Designing a nanobody against a BFN domain-containing protein

The target was a BFN domain-containing protein from Verrucomicrobiota.

Target sequence, possibly a single domain of the protein: MSKPVEQIFVRAIIPTSAGVAVFVGNVEKVFVIYVDPSVGSAINMFLNGTAKERPLTHDLMALILASLGAKVDRVVINDLKSGTYFGRLILTAENELQQRKIIELDARPSDCIALACQQKAPIYVSREVWDEVEDMSDVLASMQQQQQEQSGDDEEED

Starting nanobody, numbered sequentially along the chain: QVQLQESGGGLVQPGGSLRLSCAASGSISNFAFIGWYRQVPGKERELVATIYSGDKTSFADSARGRFTISRGNAKNTVYLQMNNLKPEDTAVYYCWSFRADYPGSSTWGQGTQVTVSS

Co-folded model of the target and the binder:
């Protein structure tokens, strides 16, 4: 029996002429979601732990959630229709009576991924989307090996 | 709908060279990744080389050091230069692209046969 979701991780962020390609997946498969350059930059900063002097938009979102007693529990890439991915942002909130509430929001996959990376929340993909997406693991592996070679060459030349 | 057409395959002796060409029917500025795969009958397609992020290139281990990949100027063409060919390079070579404006979608050419044999 197949699981209803797969847990995935951001594996690479590659700028392209048409947008930023975000490689997401696990050891079994990796696929690509295109995001706006500004959100791609935010994801990259959150993954690298880059220090920030001012909140970015996603930092402001996190502050708003925290001020309301809410946090990102998980995100799900839950649909792919006509070449467009859809995301679901799942929040938990606790009121002053200690009653827990689960809030599910439709959101762009890019924002879901950014918030998940920022708050170290798990990212999932639905089984339907996972089974439909093309595996890009070989492309990722070749790029990672090329980056290792360039880093060594840069040490020698520069 | 972009179409890819390969050319330049053929029979070559070990140690020889071939240059494969791939022509795209539309603008390749929409391609995030474009390159080459190959397939030996009965096996899965395997990556050979990719151009991405403008002019950056990457190669599978089997191709590194022997093959180069380059882009034609405004002709929507990609080339694979294969040098020092070995019998294990015998395969059908497919031009491949991954579109930036249609996420999760690959486009494949029809393939061109490369045979390395004495």
């Amino acid at each position: 029996m197949s699981k209803p979701v797969e847990q995935i991780f951001v594996r690479a962020i590659i700028p392209t002429s048409a947008g930023v390609a975000v490689f997401v997946g696990n050891v079994e498969k990796v696929f690509v979601i295109y995001v706006d350059p500004s959100v791609g930059s935010a994801i990259n900063m959150f993954l690298n732990g880059t220090a920030k002097e001012r909140p970015l938009t996603h930092d402001l979102m996190a502050l708003i959630l925290a001020s309301l007693g809410a946090k990102v529990d998980r995100v799900v890439i839950n649909d792919l229709k006509s070449g467009t991915y859809f995301g679901r942002l799942i929040l938990t909130a606790e009121n002053e009576l200690q009653q827990r509430k689960i809030i599910e929001l439709d959101a762009r996959p890019s924002d879901c991924i950014a918030l998940a990376c920022q708050q170290k929340a798990p990212i999932y993909v639905s089984r339907e989307v996972w089974d439909e997406v093309e595996d890009m693991s070989d492309v990722l592996a070749s790029m990672q090996q090329q980056q290792q070679e360039q880093s060594g060459d840069d040490e020698e030349e520069d | 709908q972009v179409q890819l057409q390969e050319s330049g395959g053929g029979l070559v002796q070990p140690g020889g060279s071939l240059r494969l060409s791939c022509a795209a029917s539309g603008s390749i500025s929409n391609f995030a990744f474009i390159g080459w795969y190959r397939q030996v009958p009965g096996k899965e397609r395997e990556l050979v080389a990719t151009i991405y992020s403008g002019d950056k290139t990457s190669f599978a281990d089997s191709a590194r050091g022997r093959f180069t990949i380059s882009r034609g100027n405004a002709k929507n063409t990609v080339y694979l230069q294969m040098n020092n060919l070995k019998p294990e390079d015998t395969a059908v070579y497919y031009c491949w692209s991954f579109r930036a404006d249609y996420p999760g979608s690959s486009t494949w050419g029809q393939g061109t046969q490369v045979t390395v044999s004495s």

Every structure and effect on binding described here was predicted by computer, not measured.

Trial 1. The nanobody changes F33L and S106D were predicted to impair binding severely. F33 had rested against the target's A21, F23, M136 and V139, while S106 had hydrogen-bonded to target E134. The variant could not be placed reliably. Leucine may have underfilled the hydrophobic patch, or aspartate may have repelled E134. The starting nanobody remained the working design.

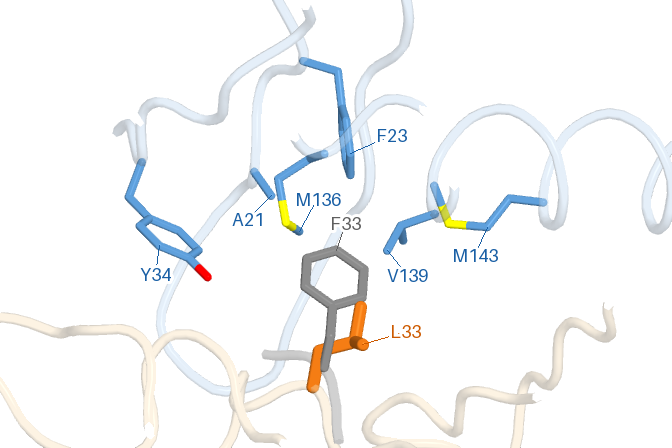
F33L is overlaid on the earlier pose near target A21, F23, M136 and V139, with the old side chain gray, the new one orange and target residues blue. The close-ups each come from a single predicted structure, whose polar contacts are dashed; the text follows the consensus of the predictions, so the two can differ.

Trial 2. With S58R and P103T, the nanobody ranked far worse. S58 had hydrogen-bonded to target S142 and lain against M143, and P103 had touched target G83. No dependable pose emerged, perhaps because arginine was too long for a site that suited serine, though the proline change could also have mattered.

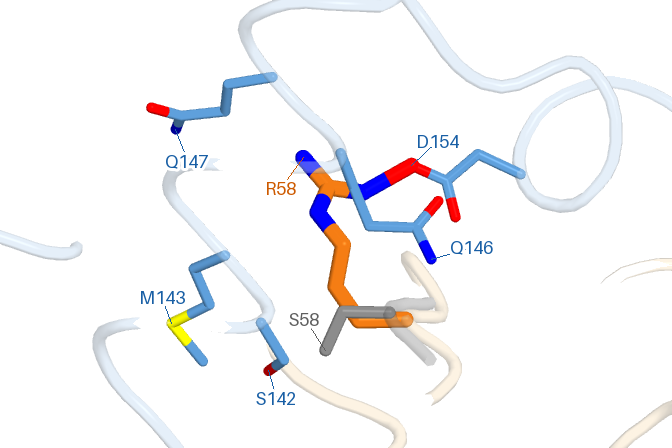
S58R is shown with target S142, M143 and Q146.

Trial 3. Predicted affinity decreased with R99I and S105N. R99 had only grazed target Y34, and isoleucine made no lasting contact; position 105 brushed target E134 before and after. Nanobody A32 lost its contact with target T16, suggesting an indirect effect.

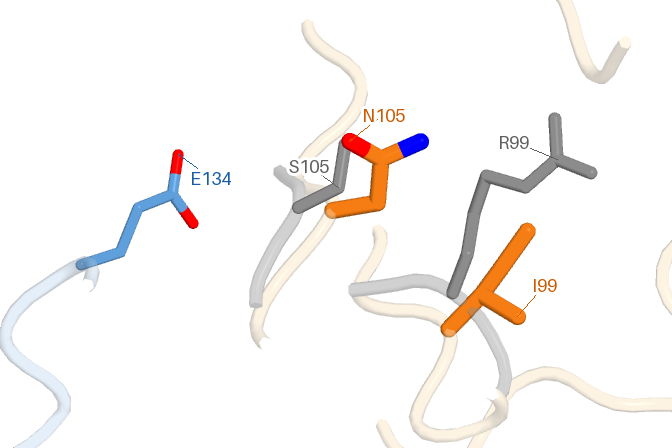
R99I and S105N appear with target E134.

Trial 4. F33W with G104Y was computed to be strongly unfavorable. Where glycine had scarcely reached target E134, Y104 hydrogen-bonded to the backbones of G83 and E134. However, the pose shifted, and W33 kept target A21 and F23 but lost M136 and V139. Contacts with target T16 and S17 and a hydrogen bond to Q145 also went, so the losses apparently outweighed the gains.

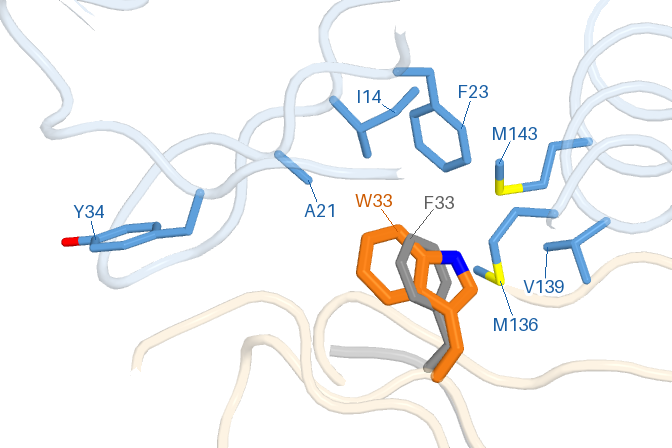
F33W is shown among target A21, F23, M136 and V139.

Trial 5. The pair S53R and A100G ranked far worse. S53 had hydrogen-bonded to the backbone of target P15, and A100 had sat against target A18 and Y34. The new pose was uncertain. Arginine may have crowded the target backbone, while glycine removed a contacting methyl group and may have loosened CDR3.

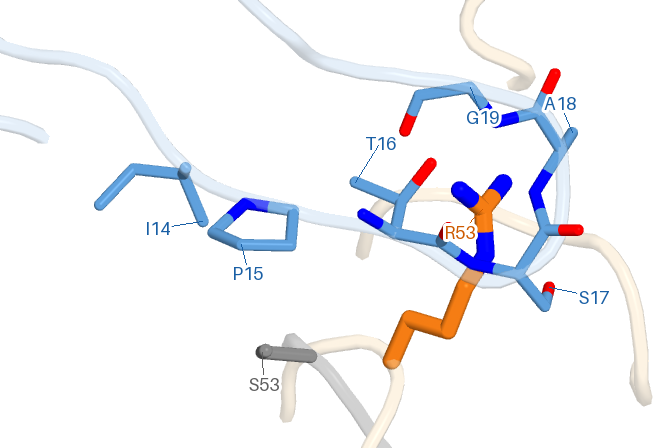
S53R is overlaid on the earlier pose beside target P15, T16 and S17.

Trial 6. After Y52R and A100Q, predicted affinity decreased sharply. Y52 had covered target I14 and M143, and A100 had met target A18 and Y34. The variant found no convincing placement, plausibly because long charged or polar side chains suited these largely nonpolar surfaces poorly.

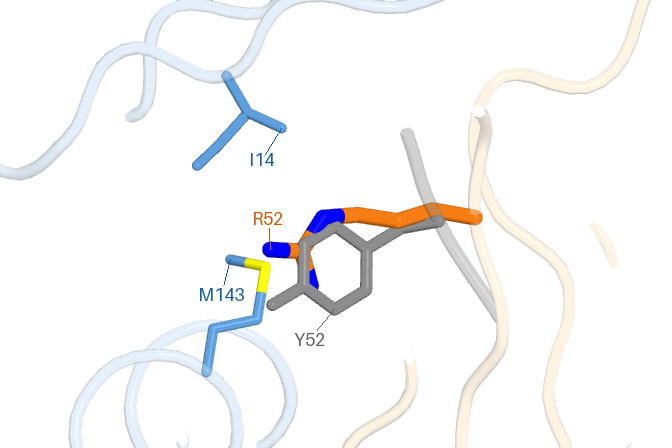
Y52R is superimposed on the earlier pose near target I14 and M143.

Trial 7. F33W and S53G left predicted affinity about the same and were not kept. W33 retained target A21, F23 and V139, lost M136 and reached I14 and M143, while G53 gave up the hydrogen bond to target P15. Tryptophan could therefore fit here, although a gain and a loss may have cancelled.

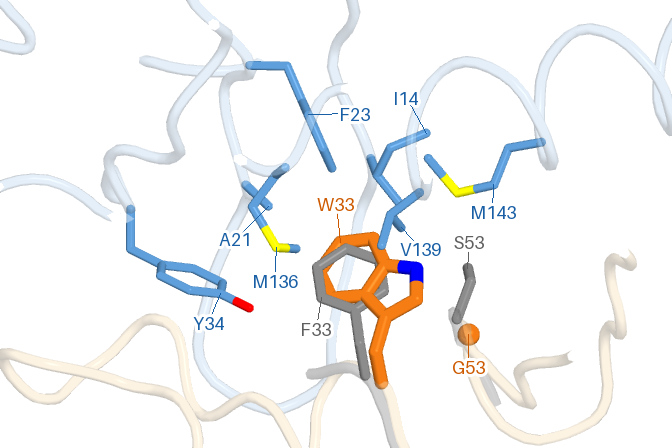
F33W and S53G appear with target I14, A21, F23, V139 and M143.

Trial 8. Together, F33Y and S106Y were predicted to impair binding greatly. With no trustworthy pose, only the old contacts offered clues. Y33 may have pushed a hydroxyl into the hydrophobic patch around target F23, and Y106 may have been too bulky to reproduce serine's hydrogen bonding to target E134.

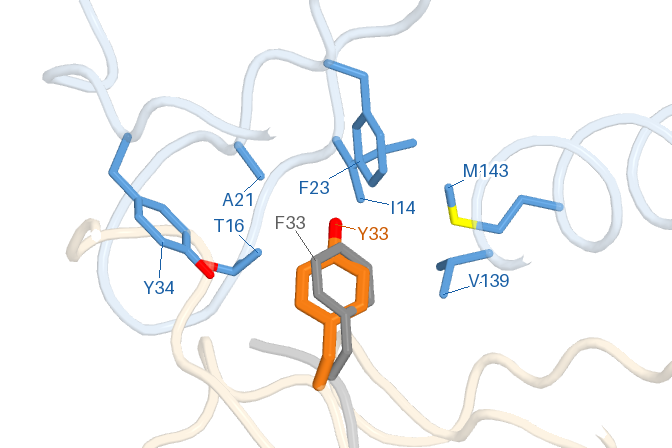
F33Y is laid onto the earlier pose among target A21, F23, Y34 and V139.

Trial 9. The variant carrying F33W and P103F ranked far worse. It had no reliable pose in which to follow the former contacts around target F23 and G83. Since tryptophan had been tolerated alongside S53G, the ring at 103 was a suspect, but tryptophan might instead have depended on that glycine.

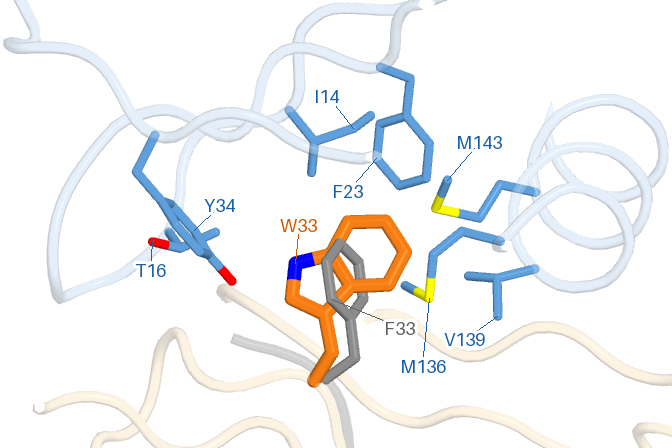
F33W is overlaid on the earlier pose near target F23, Y34, M136 and V139.

Trial 10. F98E and S105N were computed to be highly unfavorable. F98 had leaned on target V32 and M136, whereas S105 had hardly met target E134. The resulting complex was uncertain. A carboxylate on a nonpolar patch seemed the likelier cause, though S105N had also featured in an earlier setback.

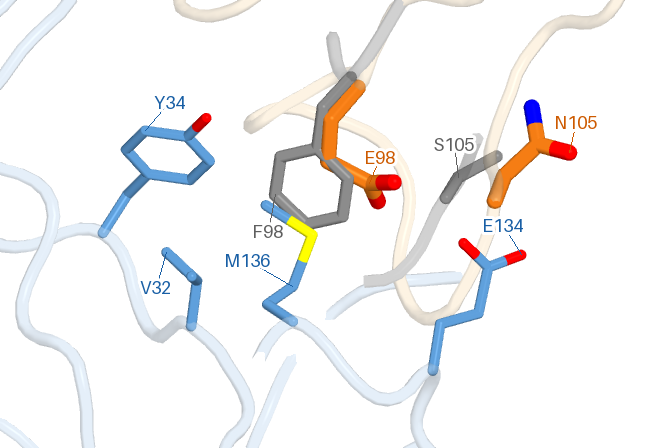
F98E and S105N are superimposed on the earlier pose with target V32, Y34, E134 and M136.

Trial 11. S29D and P103A were predicted to improve binding, and both entered the working design. D29 kept serine's backbone hydrogen bond to target S17. A103 stayed against target G83, added a backbone-to-backbone hydrogen bond with it and reached Y85, although nanobody R64 lost its hydrogen bond to target Q145. Unlike proline, alanine has a backbone NH, and its small size may have allowed a closer approach than threonine or phenylalanine. Neither change was tested alone.

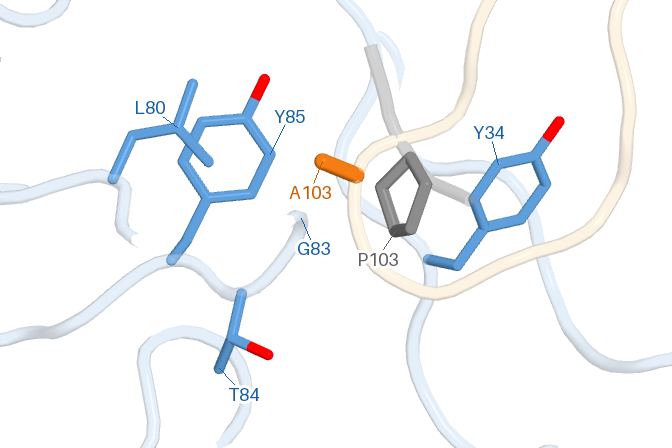
P103A is shown beside target L80, G83 and Y85.

Trial 12. Against this new working design, N30S with Y52A ranked worse. Position 30 merely traded a faint contact with target S17 for one with A18. Y52 had pressed on target M143, which alanine no longer reached, and nanobody R99 lost a backbone hydrogen bond to target Y34. As with Y52R, removing the ring probably cost hydrophobic contact.

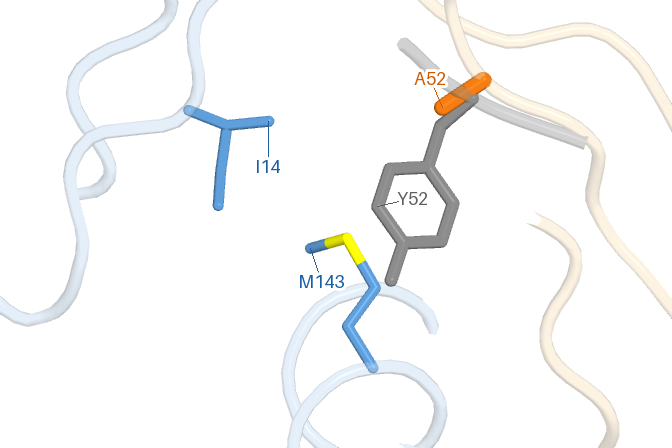
Y52A appears with target I14 and M143.

Trial 13. A100V and S106P decreased predicted affinity. V100 touched target A18 and Y34 as alanine had. P106 lay against target E134 without serine's hydrogen bonding, a plausible cost of having neither a hydroxyl nor a backbone NH. Elsewhere, nanobody Y37 gained target D138, but losses included contacts with target S17 and V32.

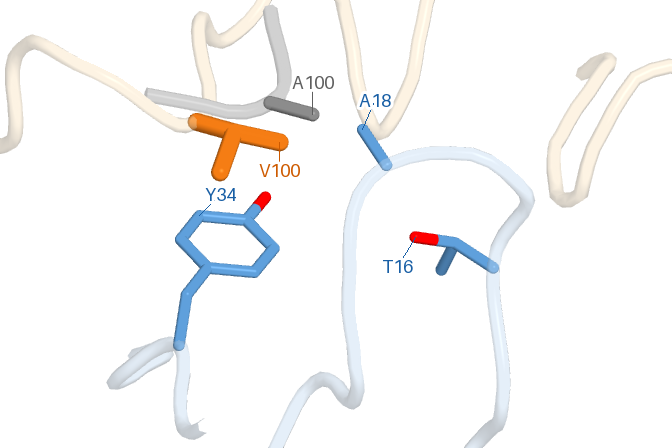
A100V is shown near target T16, A18 and Y34.

Trial 14. The changes F33M and S106M were computed to be unfavorable. M33 retained target I14, F23 and M143 but let go of M136 and V139. M106 touched target E134 and M136 without hydrogen bonding. The pose shifted, and nanobody F98 also lost target M136. Flexible methionine seemed an imperfect substitute for the ring, the hydroxyl or both.

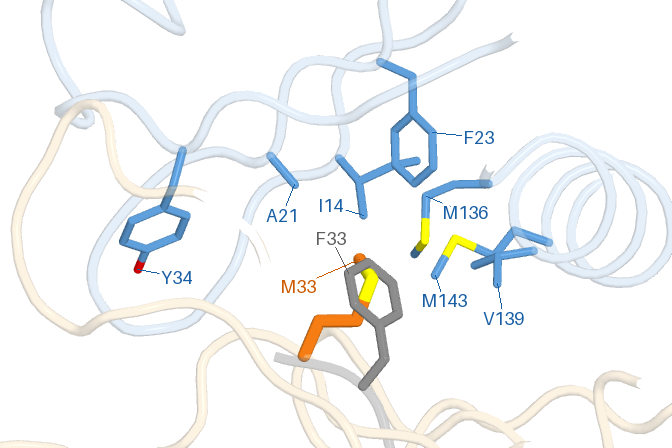
F33M appears among target I14, F23, M136, V139 and M143.

Trial 15. With D29N and F59W the nanobody ranked about the same, so the working design stood. W59 settled against target Q146, which phenylalanine had only skimmed, and nanobody D61 gained a hydrogen bond to target Q145. N29 lost the backbone hydrogen bond to target S17, possibly offsetting those gains.

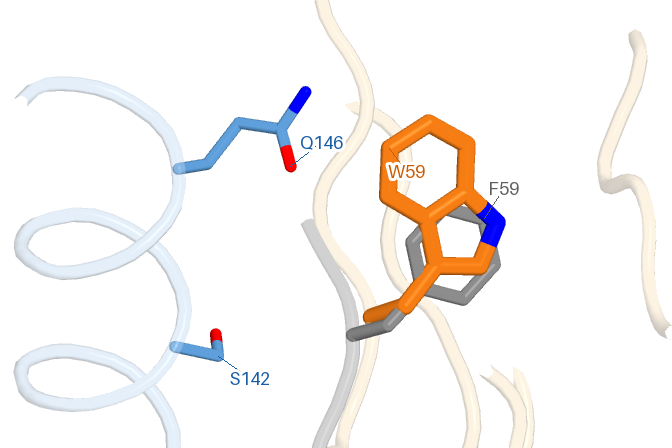
F59W is shown beside target S142 and Q146.

Trial 16. Predicted affinity increased with Y102R and S105K, and both were carried forward. Y102 had rested on target G83, whereas arginine only brushed Y34, G83 and Y85. K105, like serine, scarcely met target E134. Nanobody A103 gained a backbone hydrogen bond to target Y85. Added positive charge may have complemented nearby acidic target residues, but the direct contacts explained little.

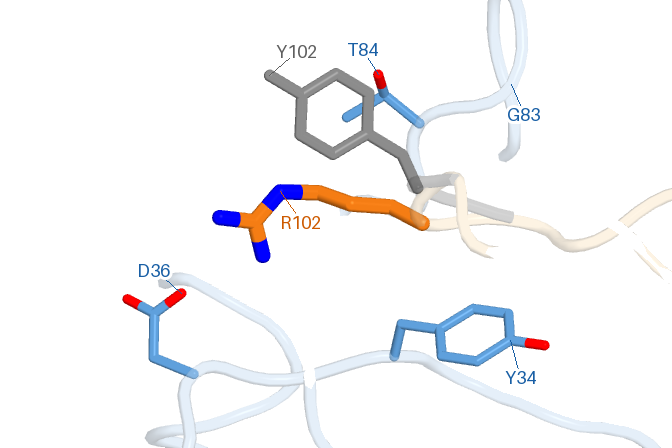
Y102R appears with target Y34, D36, G83 and T84.

Trial 17. F31L and F98H ranked better and joined the working design. Position 31 remained peripheral, near target S17. H98 gave up target V32 but stayed against Y34 and M136 and added a hydrogen bond to Y34. Nanobody F33 gained target T16 and Y34, while D29, R99 and A103 lost backbone hydrogen bonds to target S17, Y34 and Y85, respectively. Histidine, unlike glutamate, may have supplied polarity while preserving a flat ring, though its effect was not separated from that of F31L.

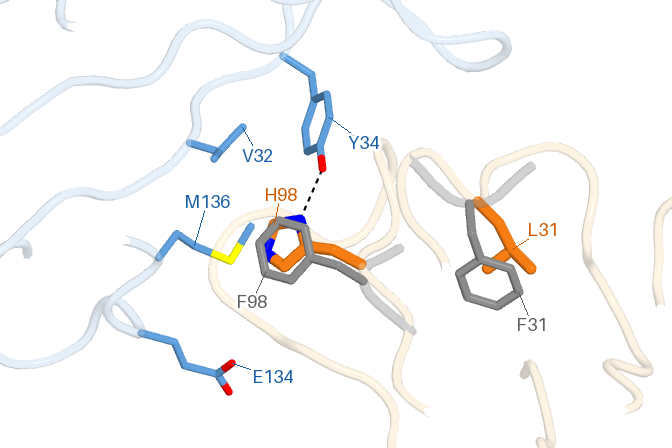
F98H and F31L are shown with target V32, Y34, E134 and M136.

The best design overall carried S29D, F31L, F98H, Y102R, P103A and S105K. It ranked far better than the starting nanobody, and its interface was predicted with confidence.

Final sequence: QVQLQESGGGLVQPGGSLRLSCAASGSIDNLAFIGWYRQVPGKERELVATIYSGDKTSFADSARGRFTISRGNAKNTVYLQMNNLKPEDTAVYYCWSHRADRAGKSTWGQGTQVTVSS

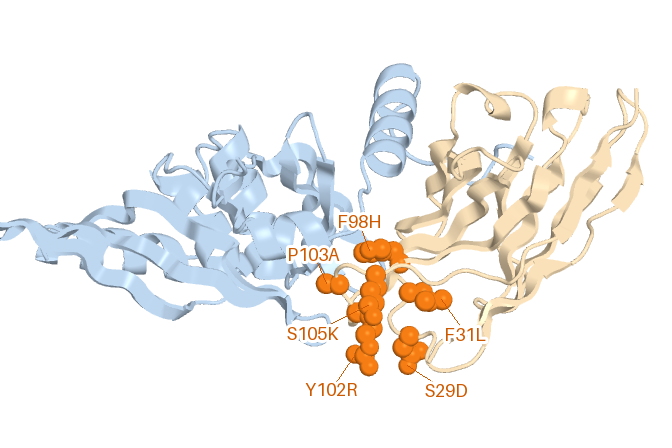
The whole final complex shows the target in pale blue and the nanobody in pale orange, with side chains that differ from the start as orange spheres.

For this target, the predictions favored a hydrophobic, largely aromatic center. Nanobody F33 lay against target T16, A21, F23, Y34 and M143, Y52 against target I14 and M143, and W96 against target M136 and V139, with nanobody L47 also covering V139. Position 98 suited a ring, and the best design had one that could hydrogen-bond to target Y34.

Around that center, they favored small nanobody side chains: alanine at 32 and 100 beside target Y34, alanine at 103 beside target G83 and Y85, and serines at 53, 58 and 106 hydrogen-bonding to target P15, S142 and E134, respectively. In the framework, Y37 hydrogen-bonded to target D138 and R64 formed a salt bridge with target E149, though neither was varied. Positive charge was accommodated at the lightly contacting nanobody positions 102 and 105.

The predictions disfavored variants that removed the ring at 33 or 52, placed arginine at 52, 53 or 58, put an acid at 98, enlarged 100 or 104, put a large ring at 103 or replaced S106. Because every change came paired with another, these preferences for individual positions remained inferences.